Mutating a minibinder against a DUF4411 family protein

The target was a DUF4411 family protein from Corynebacterium, or possibly one domain of it. The site was a mostly helical surface with an adjoining loop.

Target sequence: MYLVDTNFLGELATLYPEDVFPSLWKALETTLFSELVFFHEEVDKELRAWKHPSLAWYEQHLKQDQVVQIDEGDFAVYAEVAQWVEEDRHPKYNSPAVDEFLECADSWLVAAAYRYKRAIVTIEVPAPGGKKKVKIPDVASHFAIECIGTIEFLRRLEVRI

The starting design was a 68-residue minibinder: QNELELKKRSKRISDRVFVQLIKYTKEKYPKSGVKKILEIYKKANGDEKIFLEESEEALKELKKEAAQ

Here is the predicted structure of the unmutated complex.
């Protein structure tokens, strides 16, 4: 089962526009809006604030049972993620990078992926020694959470386009 | 030695964790939830593990009460 990050759809729409790659977007309707794929409520909030044509497509296809909501069991896991990013990681992240990560949906996405044992779908590139920005794949790696990109996601779901 | 190492790993309650928990509790249980979390915060006296454990228990009780 998979959790999708905020930037996946936007970057995909930029790199693989639907008018040039219509079969890719058709395959995404099947793969993104299935019982195997989830969007954290904080990711959904960020997506809904975005001014982009793909937002209408997302809203049209999203099923509410795909939205993962925060509950009472998330705070201990969120605190484990916060502890590692704030203190335990070496080299330490710069304070502004930590603040940004903990303020956006990325931190909740990793916490939910850890709690529910789900892979993250993201096109973020790891930066193992980086200090200026907290990258989803680097945090996920520490918590033994798998990150997969677009092509691997489609392969795993056995999508052929 | 394991007990001492565990105590060394105890950290003060993260401000970010506290703020997120208060925000959630205010949204979900606006009448009495925040008061309960603040009482737990004071009782925990800077011990984040105690704060998180007791807050989760309190939220479970509030959720159970709201379902009746």
């Amino acid at each position: 089962m998979y959790l999708v990050d905020t930037n996946f759809l936007g970057e995909l729409a930029t790199l693989y526009p639907e008018d040039v790659f219509p079969s890719l977007w058709k395959a995404l309707e099947t793969t993104l809006f299935s019982e195997l794929v989830f969007f954290h409520e904080e990711v959904d909030k960020e997506l809904r604030a975005w001014k982009h044509p793909s937002l209408a497509w997302y809203e049209q296809h999203l099923k509410q049972d795909q939205v993962v909501q925060i509950d009472e069991g998330d705070f201990a896991v969120y605190a484990e993620v916060a502890q590692w990013v704030e203190e335990d990681r070496h080299p330490k992240y710069n304070s502004p990078a930590v603040d940004e990560f903990l303020e956006c949906a990325d931190s909740w996405l990793v916490a939910a992926a850890y709690r529910y044992k789900r892979a993250i779908v993201t096109i973020e590139v790891p930066a193992p020694g980086g200090k200026k920005k907290v990258k989803i794949p680097d945090v996920a790696s520490h918590f033994a959470i798998e990150c997969i990109g677009t092509i691997e996601f489609l392969r795993r779901l056995e999508v052929r386009i | 030695q394991n007990e001492l190492e565990l105590k060394k790993r105890s950290k003060r309650i993260s401000d970010r964790v506290f703020v997120q928990l208060i925000k959630y509790t205010k949204e979900k249980y606006p009448k009495s939830g925040v008061k309960k979390i603040l009482e737990i915060y004071k009782k925990a006296n800077g011990d984040e593990k105690i704060f998180l454990e007791e807050s989760e228990e309190a939220l479970k009780e509030l959720k159970k009460e709201a379902a009746q």

On the target, the site included the aromatic residues F75, Y78 and W108, the small A79, and many polar and acidic side chains, among them E72 in the loop. The binder met it with its first and third helices. All structures and outcomes described here came from computation, and none was measured by experiment. Each trial made one mutation in the running best, which at first was the starting design.

Trial 1 was Y24E. The binder's Y24, in the first helix, lay against target I70, D71 and F75. The variant was predicted to bind much more loosely, and it could not be placed on the target with confidence. Glutamate probably failed because it replaced a broad ring with a negative charge beside hydrophobic residues and an aspartate.

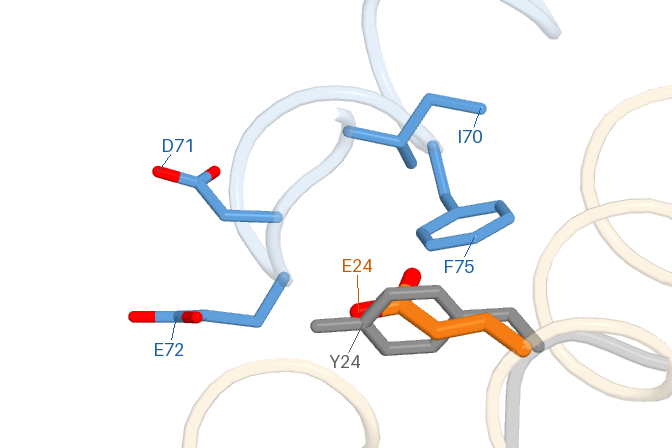
Y24E laid onto the earlier pose near target I70, D71, E72 and F75, with the old side chain gray, the new one orange and the target's residues blue. Each close-up shows one of several predicted models, with close polar atoms joined by dashes; the discussion ignores those that don't recur across predictions.

Trial 2 was E48D, in the binder's third helix, where E48 only grazed target A79. This variant was expected to bind far less tightly than the running best, and its pose was uncertain. So faint a contact does not explain the loss. Aspartate holds the same charge closer to the backbone and suits helices less well, and either property may have mattered.

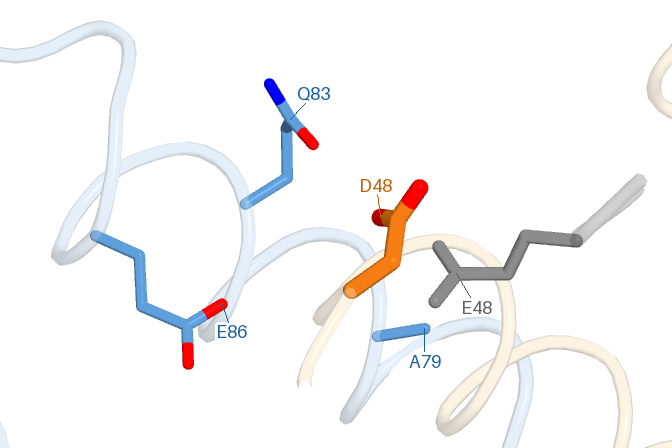
E48D laid onto the earlier pose near target A79, Q83 and E86.

Trial 3 was L21F. The binder's L21, in the first helix, rested on target F75. In the calculations, the mutation was a large loss for binding, and no reliable pose emerged. Phenylalanine is hydrophobic like leucine but larger and more rigid, so it may not have fitted the space beside F75.

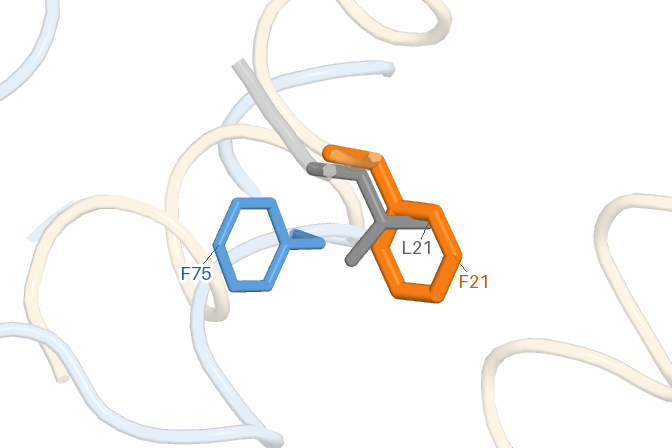
L21F laid onto the earlier pose beside target F75.

Trial 4 was Q20F, at a first-helix position that touched target Y78 and W108. Against the running best, it was predicted to lose by a wide margin. The new ring still met both residues, but the binder's K11 lost its hydrogen bond and packing with target Q83 and its salt bridge with E86. The bulkier side chain, which cannot hydrogen bond as glutamine does, may have changed how the helix sat.

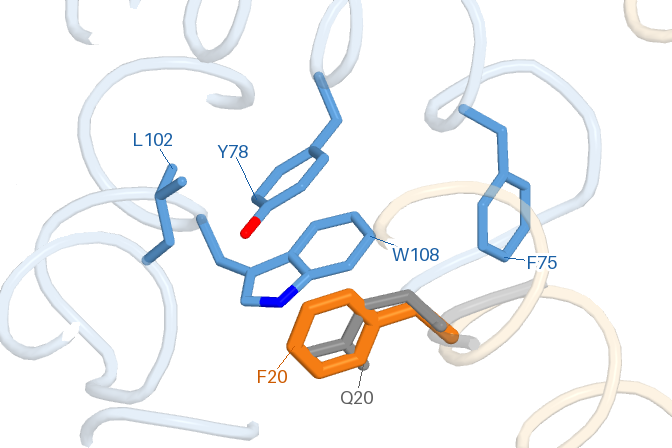
Q20F with target F75, Y78, L102 and W108.

Trial 5 was L52P. The binder's L52 reached from the third helix to target F75 and A79. Computationally, the variant bound very unfavorably compared with the running best, and its position on the target was unresolved. Proline lacks the backbone hydrogen that a helix uses for bonding, so it probably distorted the helix as well as removing leucine's packing.

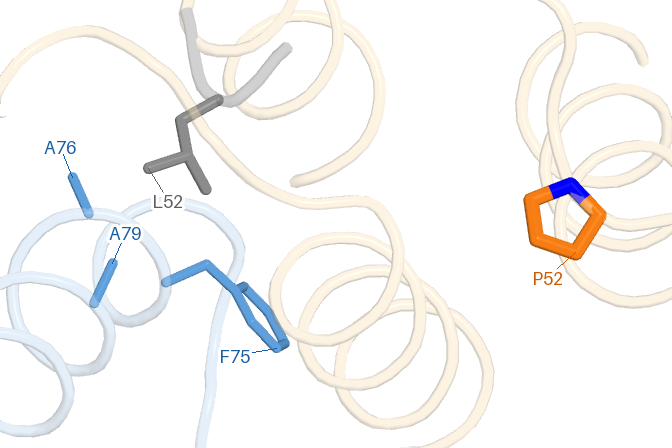
L52P laid onto the earlier pose near target F75, A76 and A79.

Trial 6 was Y24S, again replacing the binder tyrosine that covered target I70, D71 and F75. Predicted binding was much looser, with no dependable pose. Since serine is uncharged, the charge introduced in trial 1 was unlikely to be the only problem at this position. Both mutations removed the ring, and a hydroxyl on a short side chain apparently could not stand in for it.

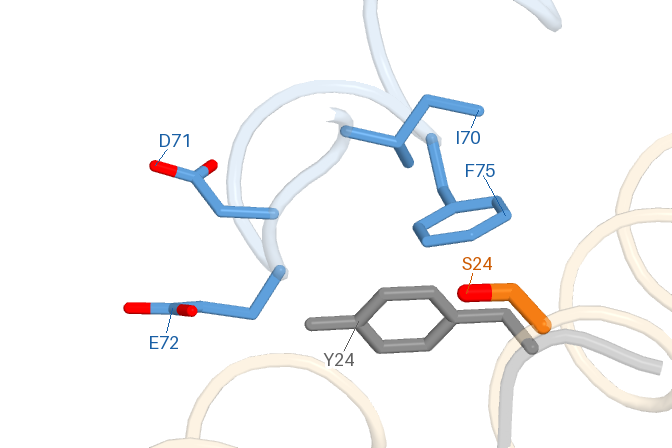
Y24S laid onto the earlier pose near target I70, D71, E72 and F75.

Trial 7 was E56D. The binder's E56, in the third helix, lay against target E72. The variant was modelled as binding less tightly than the running best. Aspartate made only glancing contact with target E72 and G73, and the salt bridge from binder K11 to target E86 disappeared. Shortening the side chain probably gave up packing while retaining a negative charge near an acidic loop.

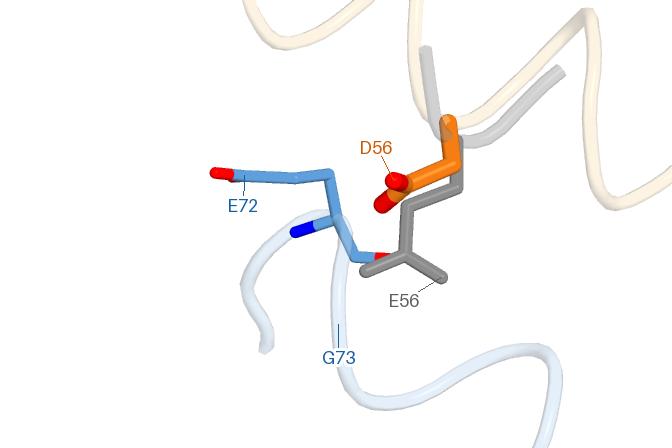
E56D with target E72 and G73.

Trial 8 was Q1M, in the loop at the binder's amino terminus, where glutamine had no lasting contact with the target. The mutation was a predicted gain for binding, and the variant became the running best. Methionine had no lasting contact either, and binder K11 lost its salt bridge with target E86. The contacts did not explain the gain, though they suggested that this salt bridge was dispensable.

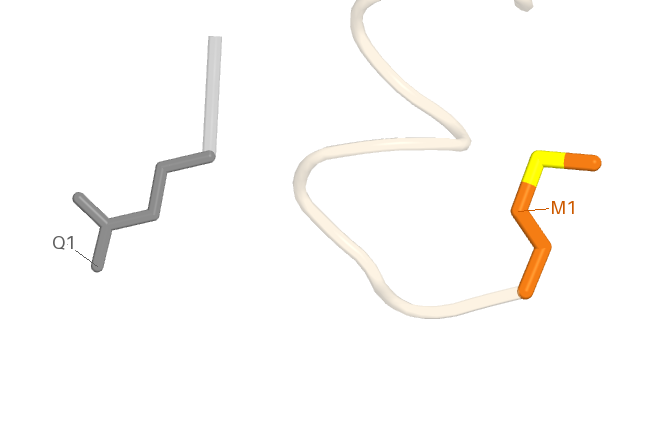
Q1M, with the old binder laid onto the new pose and no target residue close enough to be drawn.

Trial 9 was V17F, made in the design carrying Q1M. The binder's V17, in the first helix, sat against target Y78 and A79. The variant was expected to lose heavily to the running best on binding. Phenylalanine kept those partners and also reached target F75. Binder R16 gained a hydrogen bond to target S95 and packing with V98, and binder Y24 gained a hydrogen bond to the backbone of target I70. Meanwhile, binder Q20 left target W108, and Y24 left D71. The large ring may have crowded a space suited to valine, despite the added contacts.

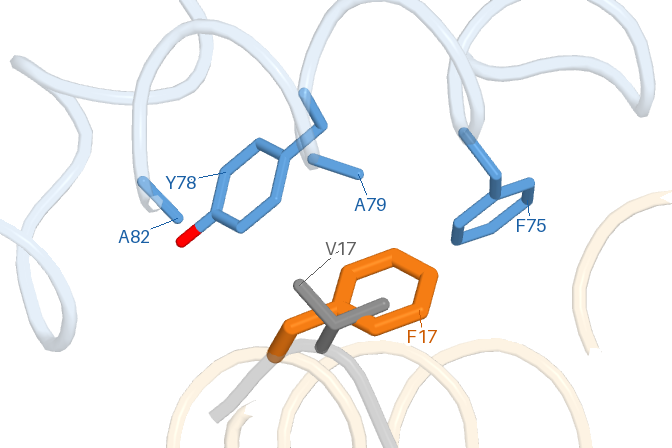
V17F with target F75, Y78, A79 and A82.

Trial 10 was E61K, a charge reversal at a third-helix position with no persistent target contact. In the computation, the variant bound unfavorably compared with the running best. Lysine formed no persistent contact either, so the interface offered no explanation. A change in the charge balance within the binder was one possibility.

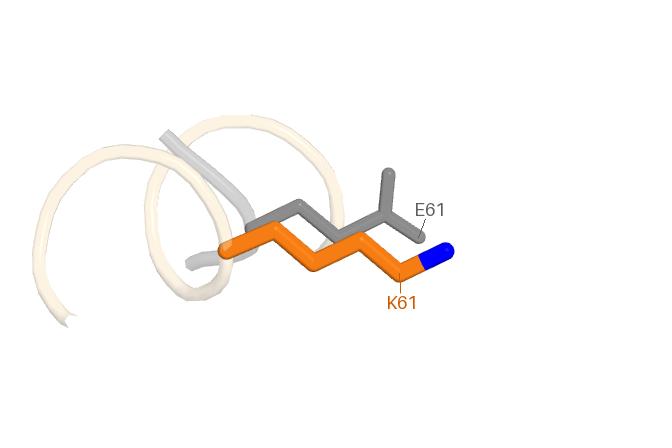
E61K, with no target residue close enough to be drawn.

Trial 11 was S55T, at another third-helix position that did not steadily touch the target. The variant was predicted to bind about as well as the running best, which was retained. Threonine also stayed clear of the target, yet binder R16, Q20 and Y24 changed contacts just as in trial 9. That rearrangement was therefore unlikely by itself to explain the V17F result, which pointed more strongly to the ring at position 17.

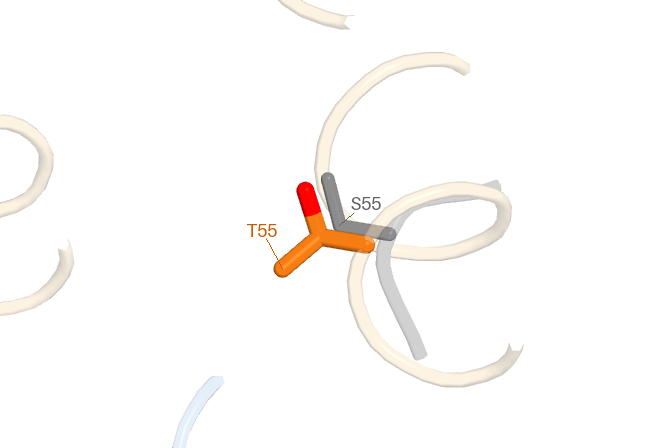
S55T, with no target residue close enough to be drawn.

Trial 12 was E48S, returning to the binder glutamate that brushed target A79. This variant was computed to bind far more tightly and became the running best, now carrying Q1M and E48S. Serine made no steady target contact, but binder R9 gained packing with target Q83 and E87 and a salt bridge with D88. Binder V17 lost contact with target Y78, as did Y24 with D71 and L52 with F75. Removing a negative charge near an acidic surface may have let the binder settle differently. That reading also fitted E48D, which shortened the side chain but kept the charge.

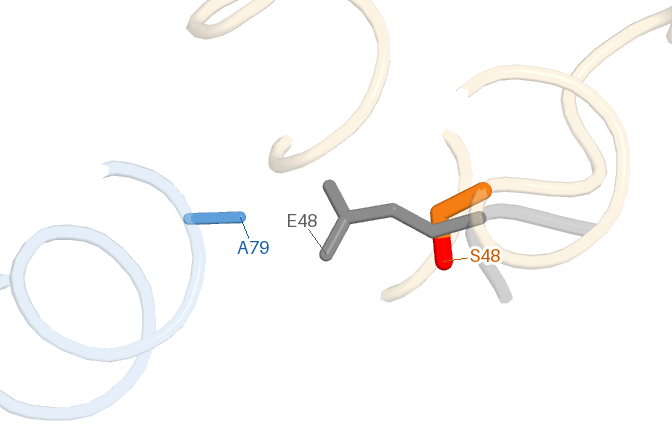
E48S near target A79.

Trial 13 was Y24L. In the new running best, binder Y24 packed against target I70 and F75 and hydrogen bonded to the backbone of I70. The mutation was a large predicted loss for binding. Leucine touched both residues but could not make the hydrogen bond, and the pose shifted. Binder R9 lost its packing with target Q83, Q20 its packing with F75, and K63 its salt bridge with E72. Together with the glutamate and serine variants, this suggested that the position needed tyrosine's combination of a ring and a far-reaching hydroxyl.

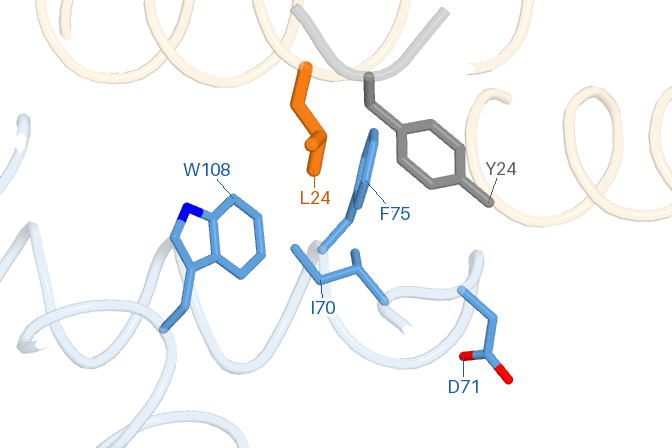
Y24L with target I70, D71, F75 and W108.

Trial 14 tested L21F in the design carrying Q1M and E48S, where binder L21 still rested on target F75. Against the running best, it was predicted to lose badly. This time a pose was obtained, with the ring touching F75. Binder S14 gained a hydrogen bond to target E86 and binder R16 reached target S95 and V98, but binder R9 lost its contacts with target Q83, E87 and D88. The similar result in both backgrounds supported the idea that phenylalanine was too bulky here.

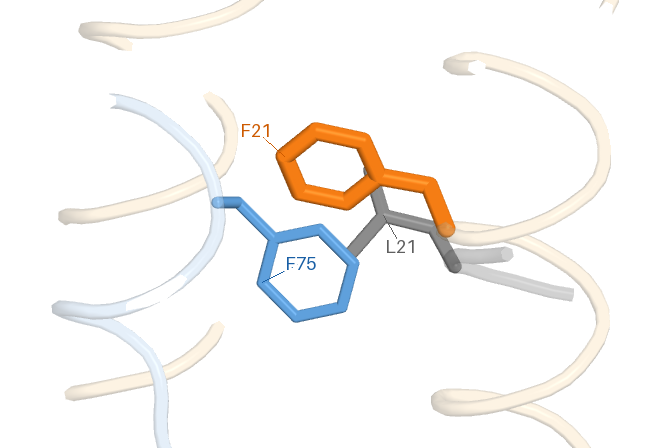
L21F beside target F75.

Trial 15 was I13Q. The binder's I13, in the first helix, leaned on target Q83. Computationally, the variant bound comparably to the running best and was not carried forward. Glutamine packed against target A79 and Q83 and formed hydrogen bonds to Q83 and the backbone of A79. These bonds may only have repaid the cost of taking a polar group out of water.

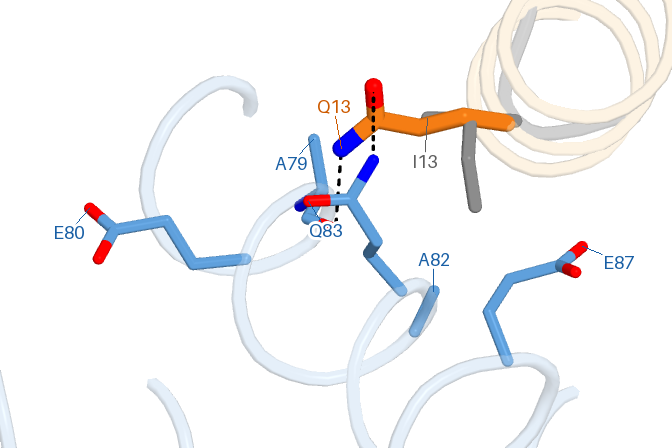
I13Q with target A79, E80, A82, Q83 and E87.

Trial 16 was I13V, shortening the same binder isoleucine beside target Q83. Predicted binding was about the same, and the running best stood. Valine touched target A79 and Q83, while binder R9 lost its packing with Q83. Position 13 thus appeared to tolerate both a smaller hydrophobic side chain and a polar one.

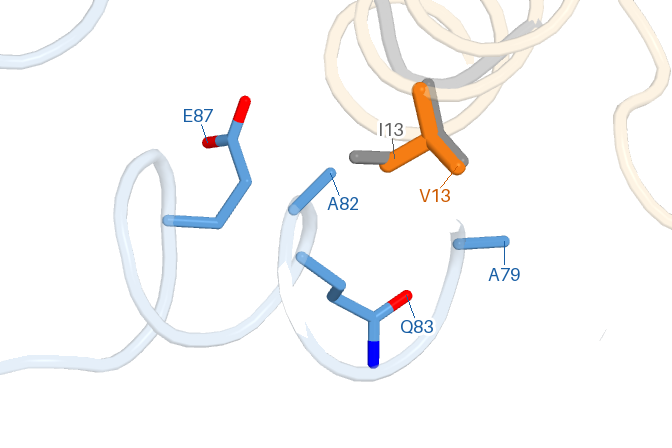
I13V with target A79, A82, Q83 and E87.

The best design overall was the one from trial 12, carrying Q1M and E48S. It had a confidently modelled interface and was predicted to bind far better than the starting design.

Final sequence: MNELELKKRSKRISDRVFVQLIKYTKEKYPKSGVKKILEIYKKANGDSKIFLEESEEALKELKKEAAQ

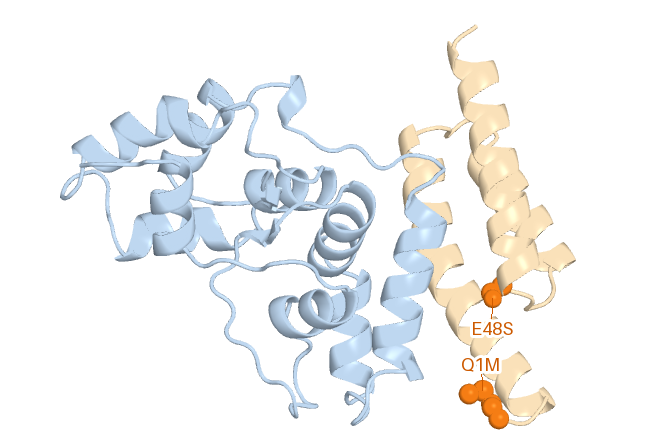
The final complex, with the target pale blue, the binder pale orange and the side chains that differ from the start as orange spheres.

For this target, the predictions favored a close hydrophobic fit around its F75 and A79, supplied by binder V17, L21, Y24, L52 and L59. They favored tyrosine at binder position 24, where it also bonded to the backbone of target I70, and moderately sized aliphatic residues at 17 and 21. At position 20 they preferred glutamine, which in the final model hydrogen bonded to target W108 and the backbone of L102. Position 13 was permissive.

Around this core, the final model paired binder R9 with target D88, R12 with E87, R16 with E86 and D99, K63 with E72, and E27 with K45, although none of these binder residues was mutated to test its role. The predictions favored a small neutral residue at binder position 48 and, for reasons the contacts left open, methionine at 1 and glutamate over lysine at 61. They argued against phenylalanine at 17, 20 or 21, proline at 52, aspartate at 48 or 56, and every replacement tried for Y24.